Substitutions in a minibinder against a Prevotella leucine-rich repeat protein

The target was a leucine-rich repeat protein from Prevotella sp., possibly a single domain of it.

Target sequence: METIDNGAFACSRIEQINIPSHIKTIGLSAFRNTGLKSLVIEKSDDDSEKCMICRQAFKHCMQLKKVYLSKNVCLNDDTVFSDCPVLKTIEFDNPEVACK

Starting binder sequence: NNNKPLSKKRVKIIEKIVKLLRELIDMPADQRLKLLARVIKLQGKVGDKVVDDVDKVIDGVMNAKSKKKMLKAHKKYSKRLLRKVKNQ

Folding the sequences together gives this model.
Amino acid sequence: METIDNGAFACSRIEQINIPSHIKTIGLSAFRNTGLKSLVIEKSDDDSEKCMICRQAFKHCMQLKKVYLSKNVCLNDDTVFSDCPVLKTIEFDNPEVACK
Amino acid sequence: NNNKPLSKKRVKIIEKIVKLLRELIDMPADQRLKLLARVIKLQGKVGDKVVDDVDKVIDGVMNAKSKKKMLKAHKKYSKRLLRKVKNQ
């Protein structure tokens, strides 16, 4: 249970989600066309655990303004947040010790 | 997940996607998102070789500003996709 499958929440009306730190993969277009206003992907304390966000995972999230990503998150390519017209900030979980 | 030739199962999924997107165009706008969600789930099963070509059909249809333009985009990009599927 470490994968959010491809398209799993596509076109749903969810407005916010905190993705637990044990999620290792957010699949292709998993949250495409959602009503998300904010996104938090929480950090794992185990530095060997990574969260891969696949292509178009948050494409066309028309209301997504704020994204918080932990340092263990890896964006698969530049389409992860494509067509998010109001996305203003992507914040990393970057306490002073988390800069890498 | 790999670059192997497209299986008959994947070809059938691609054909289903094309058909569902055509049906989507005829639906009222407030019902299109449910069918789009099905299409996106199917897109995840077609493999990396054609996933971008499938996406061009989806984006072409969904970004169009009128039903006429949706039909034009669907025809254009579906022909390209299906040709690629046939030719590998």
């Amino acid at each position: 249970m470490e994968t959010i499958d491809n398209g799993a929440f596509a076109c749903s009306r969810i407005e916010q989600i905190n993705i637990p730190s044990h999620i290792k993969t957010i699949g292709l277009s998993a949250f495409r066309n959602t009503g998300l206003k904010s996104l938090v992907i929480e950090k794992s304390d185990d530095d060997s655990e990574k969260c891969m966000i696949c292509r178009q995972a948050f494409k066309h999230c028309m209301q997504l303004k704020k994204v918080y990503l932990s340092k263990n998150v890896c964006l698969n390519d530049d389409t992860v947040f494509s067509d998010c017209p109001v996305l203003k900030t992507i914040e990393f979980d970057n306490p002073e010790v988390a800069c890498k | 997940n790999n670059n192997k030739p497209l299986s008959k199962k994947r070809v059938k999924i691609i054909e289903k996607i094309v058909k569902l997107l055509r049906e989507l165009i005829d639906m009222p706008a407030d019902q299109r998102l449910k069918l789009l969600a099905r299409v996106i789930k199917l897109q995840g099963k077609v493999g990396d070789k054609v996933v971008d070509d499938v996406d061009k059909v989806i984006d072409g249809v969904m970004n169009a500003k009128s039903k006429k333009k949706m039909l034009k985009a669907h025809k254009k990009y579906s022909k390209r996709l299906l040709r690629k599927v046939k030719n590998q």

All structures and effects reported here came from computational prediction, and none was measured.

1. The first candidate carried K69E, which reversed a charge in helix 4 of the binder, where the lysine had no steady contact with the target. Predicted binding was essentially unchanged. The glutamate found no partner on the target either, and this one surface charge seemed to matter little by itself. The starting design was retained.

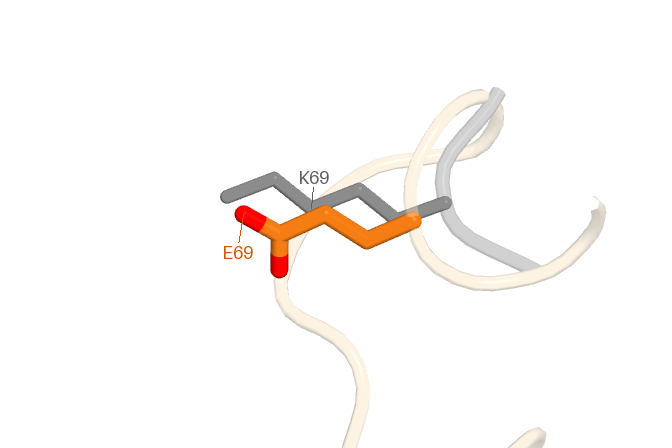
Binder substitution K69E, with no target residue near enough to draw; in the close-ups the old side chain is gray, the new one orange and target residues blue. Dashes in these pictures mark polar contacts in a single prediction; a bond that most other predictions lack is treated as absent in the text.

2. L35A shortened a leucine in binder helix 2 that did not regularly touch the target. The candidate was predicted to bind about as tightly as the starting design. The alanine also stayed clear of the target, so no interface packing had been gained or given up. The substitution was not carried forward.

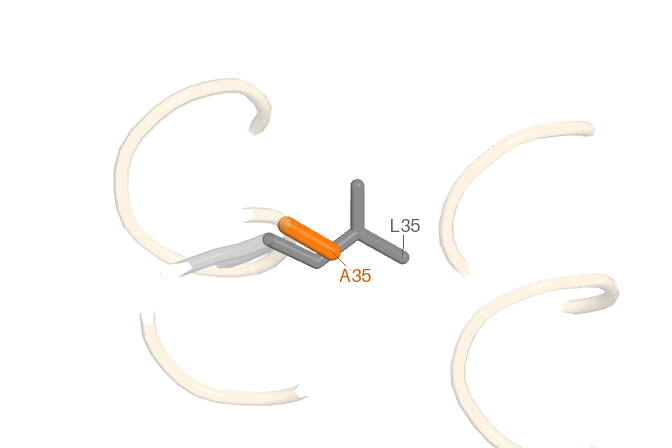
Binder substitution L35A, with no target residue within drawing range.

3. This candidate combined L36E, I40A and D59E. In binder helix 2, L36 had packed against target C11 and I40 against target A10 and R32; in helix 3, D59 had formed salt bridges with target R32 and K59. The candidate was a poorer predicted binder and was set aside. It could not be placed reliably on the target, so its new contacts were unknown. Putting a charge against a nonpolar patch and trimming a neighboring isoleucine could both have harmed packing, but the three effects could not be separated.

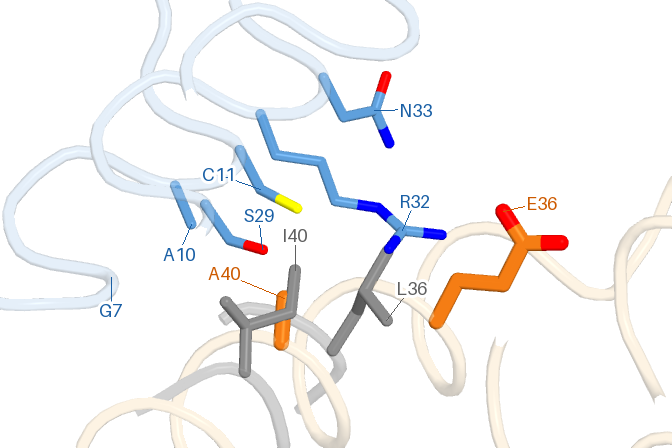
Binder substitutions I40A and L36E, with target G7, A10, C11, S29, R32 and N33.

4. L33W put tryptophan in place of another helix 2 leucine that rested on target C11. The candidate was predicted to bind more weakly, and the starting design remained the best design so far. No dependable binding arrangement emerged. Both side chains are hydrophobic, so the likely difficulty was shape: a broad, rigid indole ring may not have fitted where the leucine met the small cysteine.

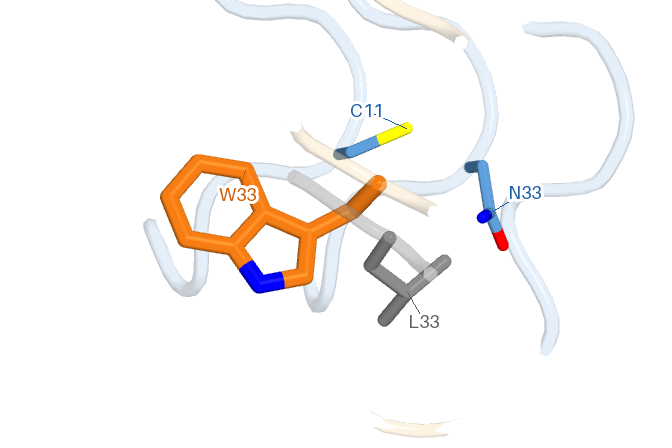
Binder substitution L33W, with target C11 and N33.

5. Three substitutions came together: V18I in binder helix 1, V50F in the loop before helix 3, and K69E again. None of the original residues had a steady target contact. The candidate was predicted to bind more tightly and became the best design so far, with all three carried forward. The new side chains also stayed off the target, although binder V51 gained packing against target R55. The larger hydrophobic residues may have filled out the binder's own structure and adjusted the start of helix 3. K69E had done little alone, but the gain could not be assigned to any one substitution.

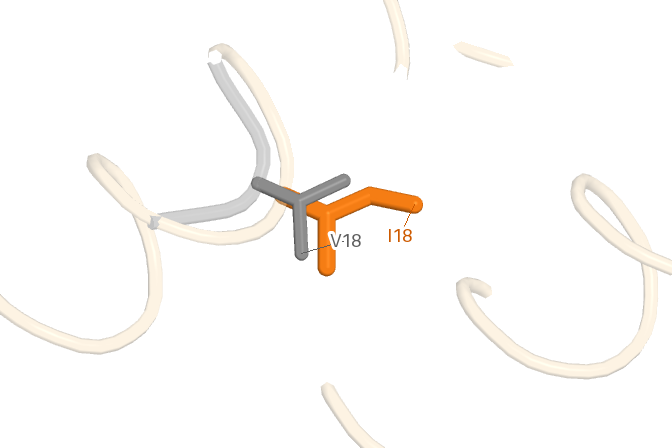
Binder substitution V18I, with no target residue close enough to show.

6. The next candidate carried Q43E, D52E and D59G. In the best design so far, binder Q43 of helix 2 lay against target L28. On helix 3, D52 formed a salt bridge with target R55, and D59 paired with target R32 and K59 while sitting near the like-charged target D83. The combination was a much poorer predicted binder and was discarded. Its position on the target was uncertain. Glycine removed an acidic group and tends to destabilize helices, which offered one explanation, but the new charge beside target L28 or the longer acid at position 52 could also have contributed.

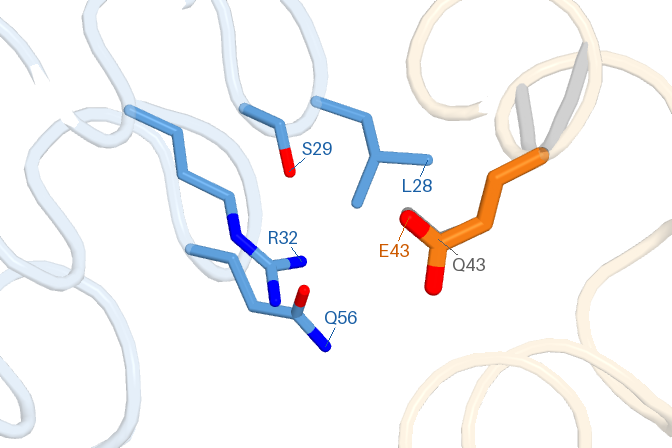
Binder substitution Q43E, overlaid on the earlier design's pose, with target L28, S29, R32 and Q56.

7. L33Y and L36Y replaced the binder leucines on target C11, while D55E lengthened a helix 3 aspartate that formed salt bridges with target R32 and K59. This candidate was predicted to bind far more weakly and was not kept. No trustworthy complex was obtained. Crowding by the tyrosines would have been consistent with the effect of L33W, although the glutamate might also have carried its charge out of position.

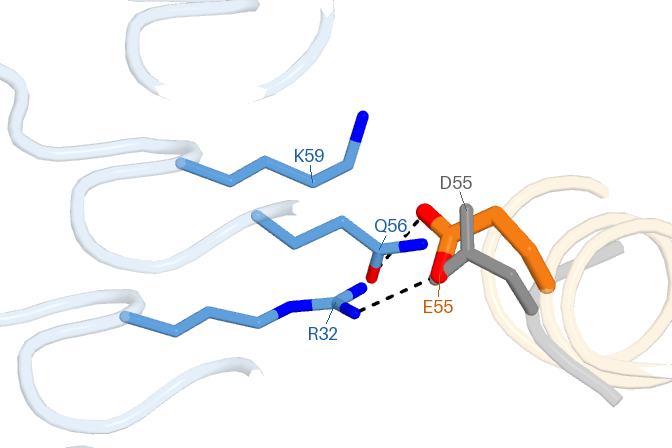
Binder substitution D55E, with target R32, Q56 and K59.

8. D52H was tried alone, changing the binder aspartate that paired with target R55. It made a much poorer predicted binder, leaving the best design so far in place. The histidine's contacts could not be read because the docking was unreliable. Histidine is mostly uncharged at neutral pH and bulkier than aspartate, so it probably removed the attraction to the arginine while adding a ring that was hard to accommodate.

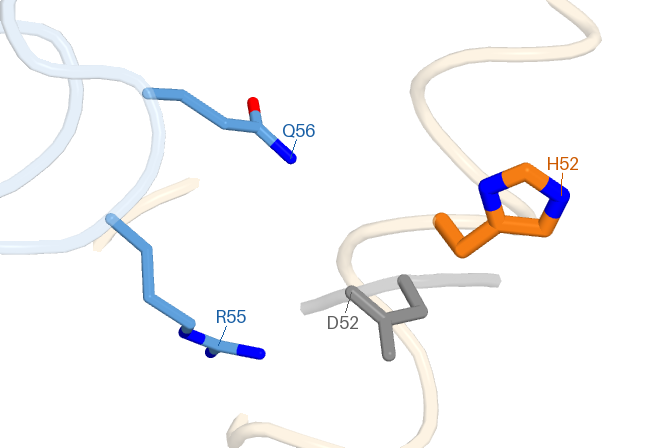
Binder substitution D52H, with target R55 and Q56.

9. D59R reversed the charge of the binder residue that bridged target R32 and K59 near target D83. The candidate was predicted to bind much more weakly and was dropped. It had no well-defined placement on the target. Although an arginine might in principle have paired with target D83, the result suggested that the basic residues dominated this spot, turning attraction into repulsion.

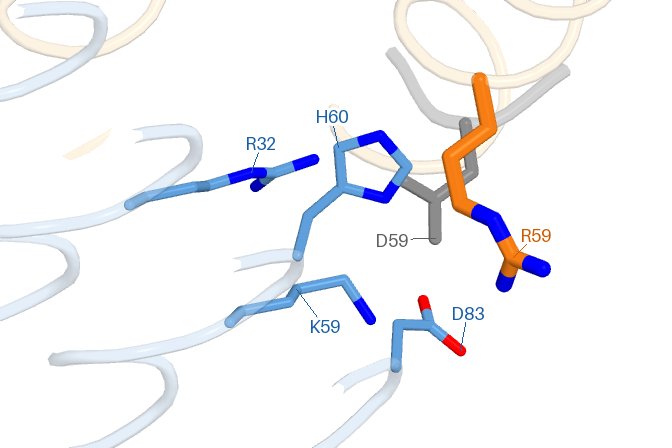
Binder substitution D59R, with target R32, K59, H60 and D83.

10. D52G removed the binder side chain that formed the salt bridge to target R55. The candidate was a poorer predicted binder than the best design so far and was not adopted. The glycine only grazed target R55, and the salt bridge was gone. Together with D52H, this pointed to a need for negative charge at the position. The milder loss with glycine may have reflected the absence of an ill-fitting ring.

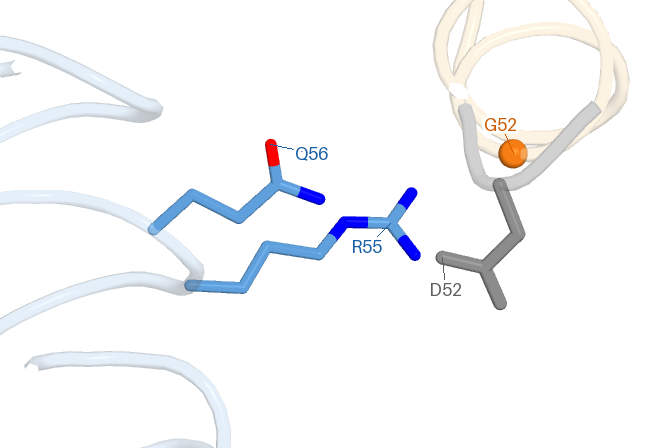
Binder substitution D52G, with target R55 and Q56.

11. D59E, previously part of a combination, was now tested alone on the binder aspartate that engaged target R32 and K59. Predicted binding stayed about the same, so aspartate was retained. The glutamate preserved the salt bridges, added packing against target K59 and H60, and remained near target D83. Charge therefore appeared to matter more here than exact length. This also made L36E and I40A the likelier causes of the loss in candidate 3, though that candidate had a slightly different background.

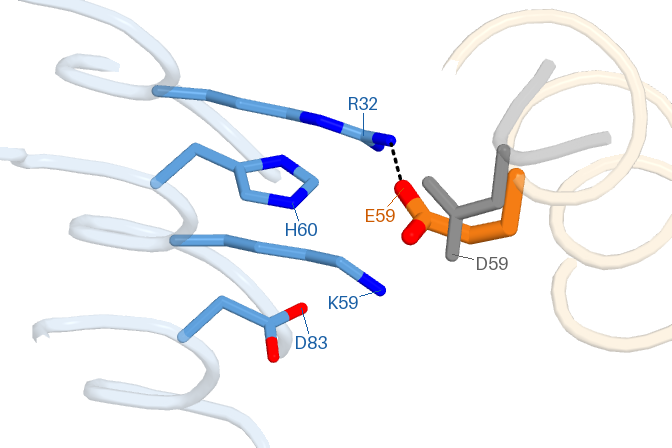
Binder substitution D59E, with target R32, K59, H60 and D83.

12. N63K changed an asparagine one turn farther along binder helix 3, where it had only brushed target H60. The candidate was predicted to bind more tightly and took over as the best design so far. The lysine formed a salt bridge with target D83, and binder D55 gained packing against target Q56. A long, positive side chain apparently reached an acidic group that had lacked a partner on the binder. The contrast with D59R showed how local the charge preference could be, since neighboring turns of one helix favored opposite signs.

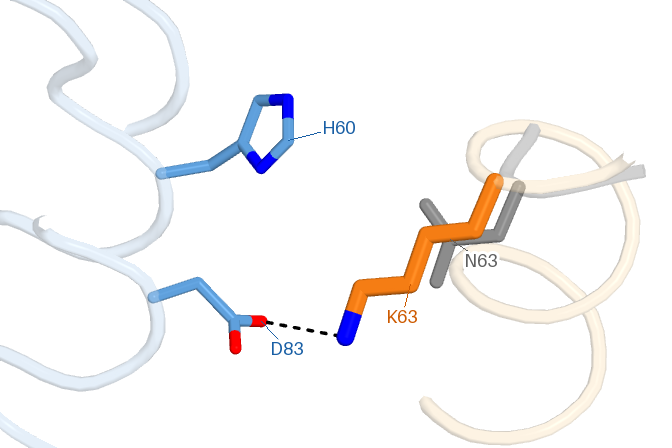
Binder substitution N63K, with target H60 and D83.

13. This candidate brought together L33F, L36Y and D59Q. The binder leucines had packed on target C11, and the aspartate had paired with target R32 and K59. It was a far poorer predicted binder and went no further. The model gave no convincing arrangement of the two proteins. Aromatic rings may again have crowded the cysteine, and glutamine, though shaped like the tolerated glutamate, lacked the charge for a salt bridge. Either change or both could have been responsible.

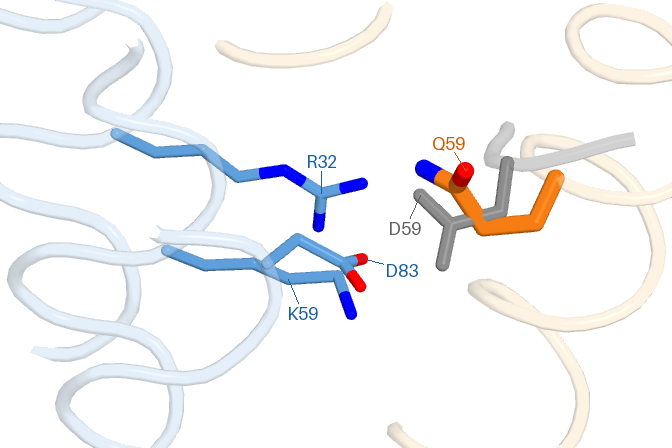
Binder substitution D59Q, with target R32, K59 and D83.

14. D55W replaced the binder aspartate that formed salt bridges with target R32 and K59 and now also touched target Q56. The candidate was predicted to bind far more weakly, and D55 was kept. Where the variant would sit on the target was unclear. Tryptophan can stack against basic side chains, but here it probably could not make up for the lost charge, and its bulk may have obstructed a closely fitted polar site.

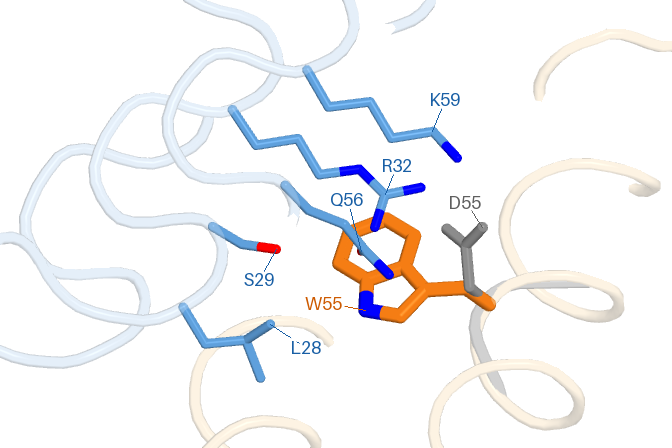
Binder substitution D55W, overlaid on the earlier design's pose, with target L28, S29, R32, Q56 and K59.

15. D48G lay in the binder loop between helices 2 and 3, where D48 had made a backbone hydrogen bond with target R55. The result was a much poorer predicted binder, which was not carried forward. The glycine hardly touched target R55, and a backbone hydrogen bond gained between binder G44 and target N6 did not compensate. Glycine may have loosened the loop that positioned the original contact, and it also removed a negative charge near the arginine. A contact involving the backbone could thus still depend on which side chain was present.

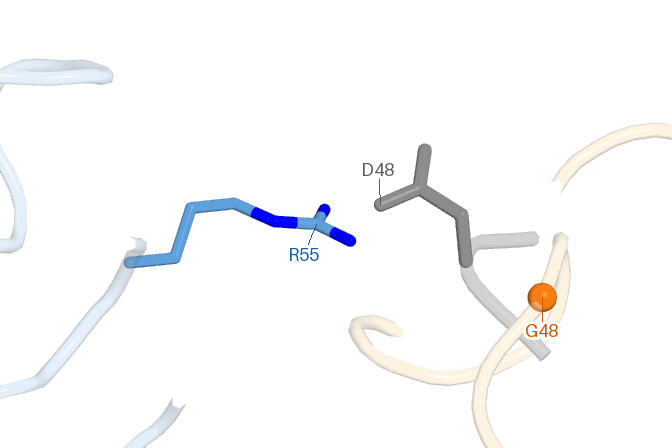
Binder substitution D48G, with target R55.

16. R10E reversed a charge in binder helix 1, at a position without steady target contact. The candidate was predicted to bind more tightly and became the best design so far. The glutamate did not engage the target either. Elsewhere, binder G44 regained the backbone hydrogen bond to target N6 seen in the starting design, while binder Q43 lost its packing on target L28. These shifts did not clearly explain the gain. Reducing the positive charge of a lysine-rich binder may have eased its approach to a basic surface, though the neutral result for K69E argued against a general rule.

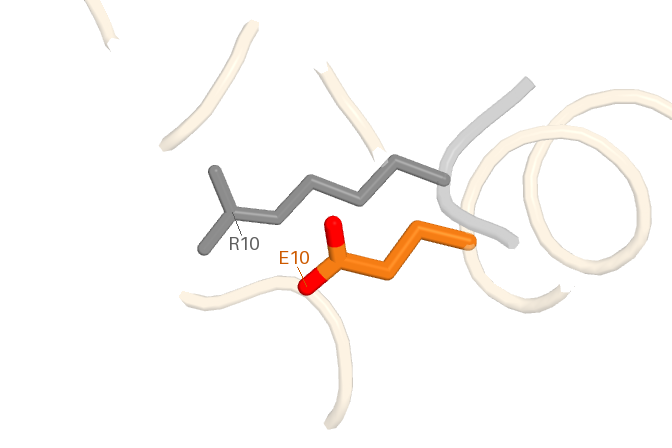
Binder substitution R10E, with no target residue near enough to be included.

17. G44E, D55L and I58L were introduced together. Binder G44 in helix 2 had made the backbone hydrogen bond to target N6. In helix 3, D55 had paired with target R32 and K59 and touched Q56, while I58 had made only glancing contact with target R32. The candidate was predicted to bind much more weakly and was set aside. No reliable geometry was available to inspect. Losing the acid at position 55 fitted the D55W result, but a side chain at position 44 might also have blocked close backbone approach, and the effect of I58L was unresolved.

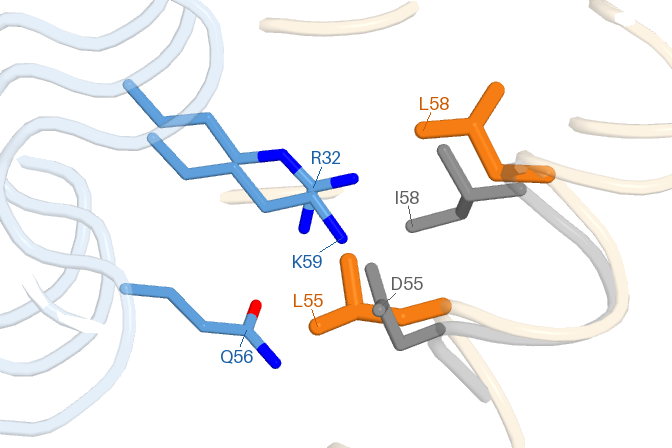
Binder substitutions D55L and I58L, overlaid on the earlier design's pose, with target R32, Q56 and K59.

18. D59L exchanged the binder aspartate between target R32 and K59, close to target D83, for a nonpolar residue. This candidate was a poorer predicted binder, so the aspartate stayed. The leucine packed against target K59 but could form no salt bridges. The single substitutions at this position now followed an order consistent with electrostatics: another acid was tolerated, a neutral side chain was unfavorable, and a positive one was strongly unfavorable.

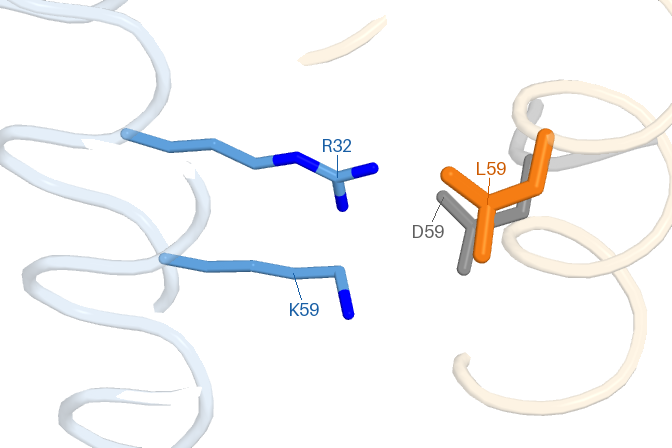
Binder substitution D59L, with target R32 and K59.

19. I14L swapped an isoleucine for its isomer in binder helix 1, where it had no regular contact with the target. The candidate was predicted to bind about as well as the best design so far. The leucine likewise stayed away from the interface, and its similar size and hydrophobicity probably left the helix undisturbed. It was not adopted.

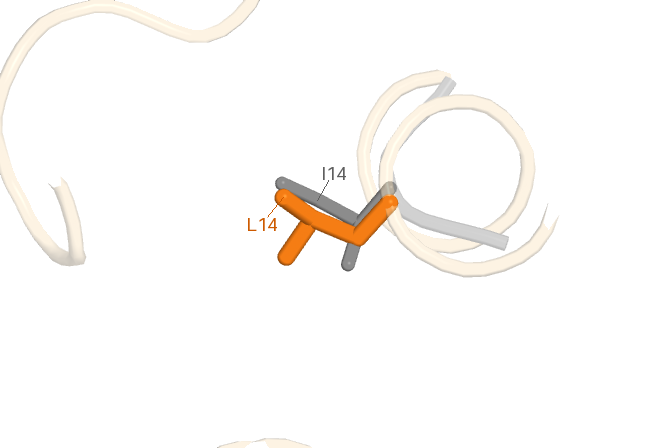
Binder substitution I14L, with no target residue close enough to draw.

The best design overall was candidate 16, carrying R10E, V18I, V50F, N63K and K69E. It was predicted to bind much more tightly than the starting design, and its interface was modelled with confidence. Of the five substituted residues, only K63 made steady contact with the target.

Final binder sequence: NNNKPLSKKEVKIIEKIIKLLRELIDMPADQRLKLLARVIKLQGKVGDKFVDDVDKVIDGVMKAKSKKEMLKAHKKYSKRLLRKVKNQ

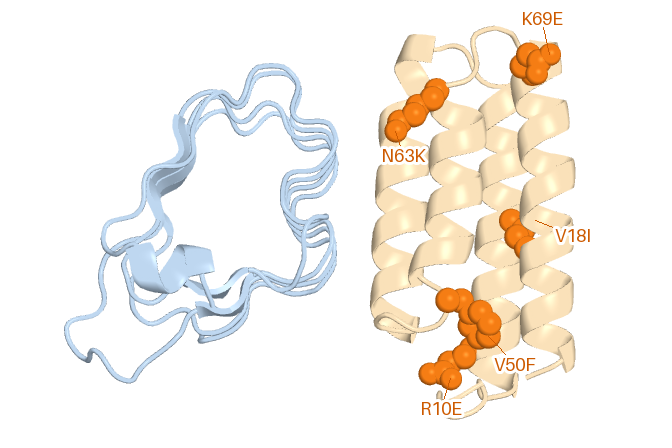
The whole final complex, with the target pale blue, the binder pale orange and the side chains that differ from the start shown as orange spheres.

Against this target's loops, the predictions favored a binder with one helix for packing and another for charge pairing. On binder helix 2, L33, L36 and A37 covered target C11, I40 lay against target A10 and R32, K41 touched target G7, and G44 made a backbone hydrogen bond to target N6. Compact aliphatic side chains appeared best around the cysteine, with glycine retained for the close backbone contact. Tryptophan at position 33 was disfavored; the evidence against other aromatics, acids or shortened side chains on this face came only from combinations.

On binder helix 3, V51 supplied nonpolar packing against target L28. The predictions favored aspartate at position 52 for target R55, aspartate at 55 and either acid at 59 for target R32 and K59, and lysine at 63 for target D83, despite its proximity to target K59. They also favored keeping D48 in the preceding loop and the substitutions accepted away from the interface. The changes most clearly disfavored were glycine at loop position 48 and neutral, bulky or positive replacements for the acids facing the target's basic patch.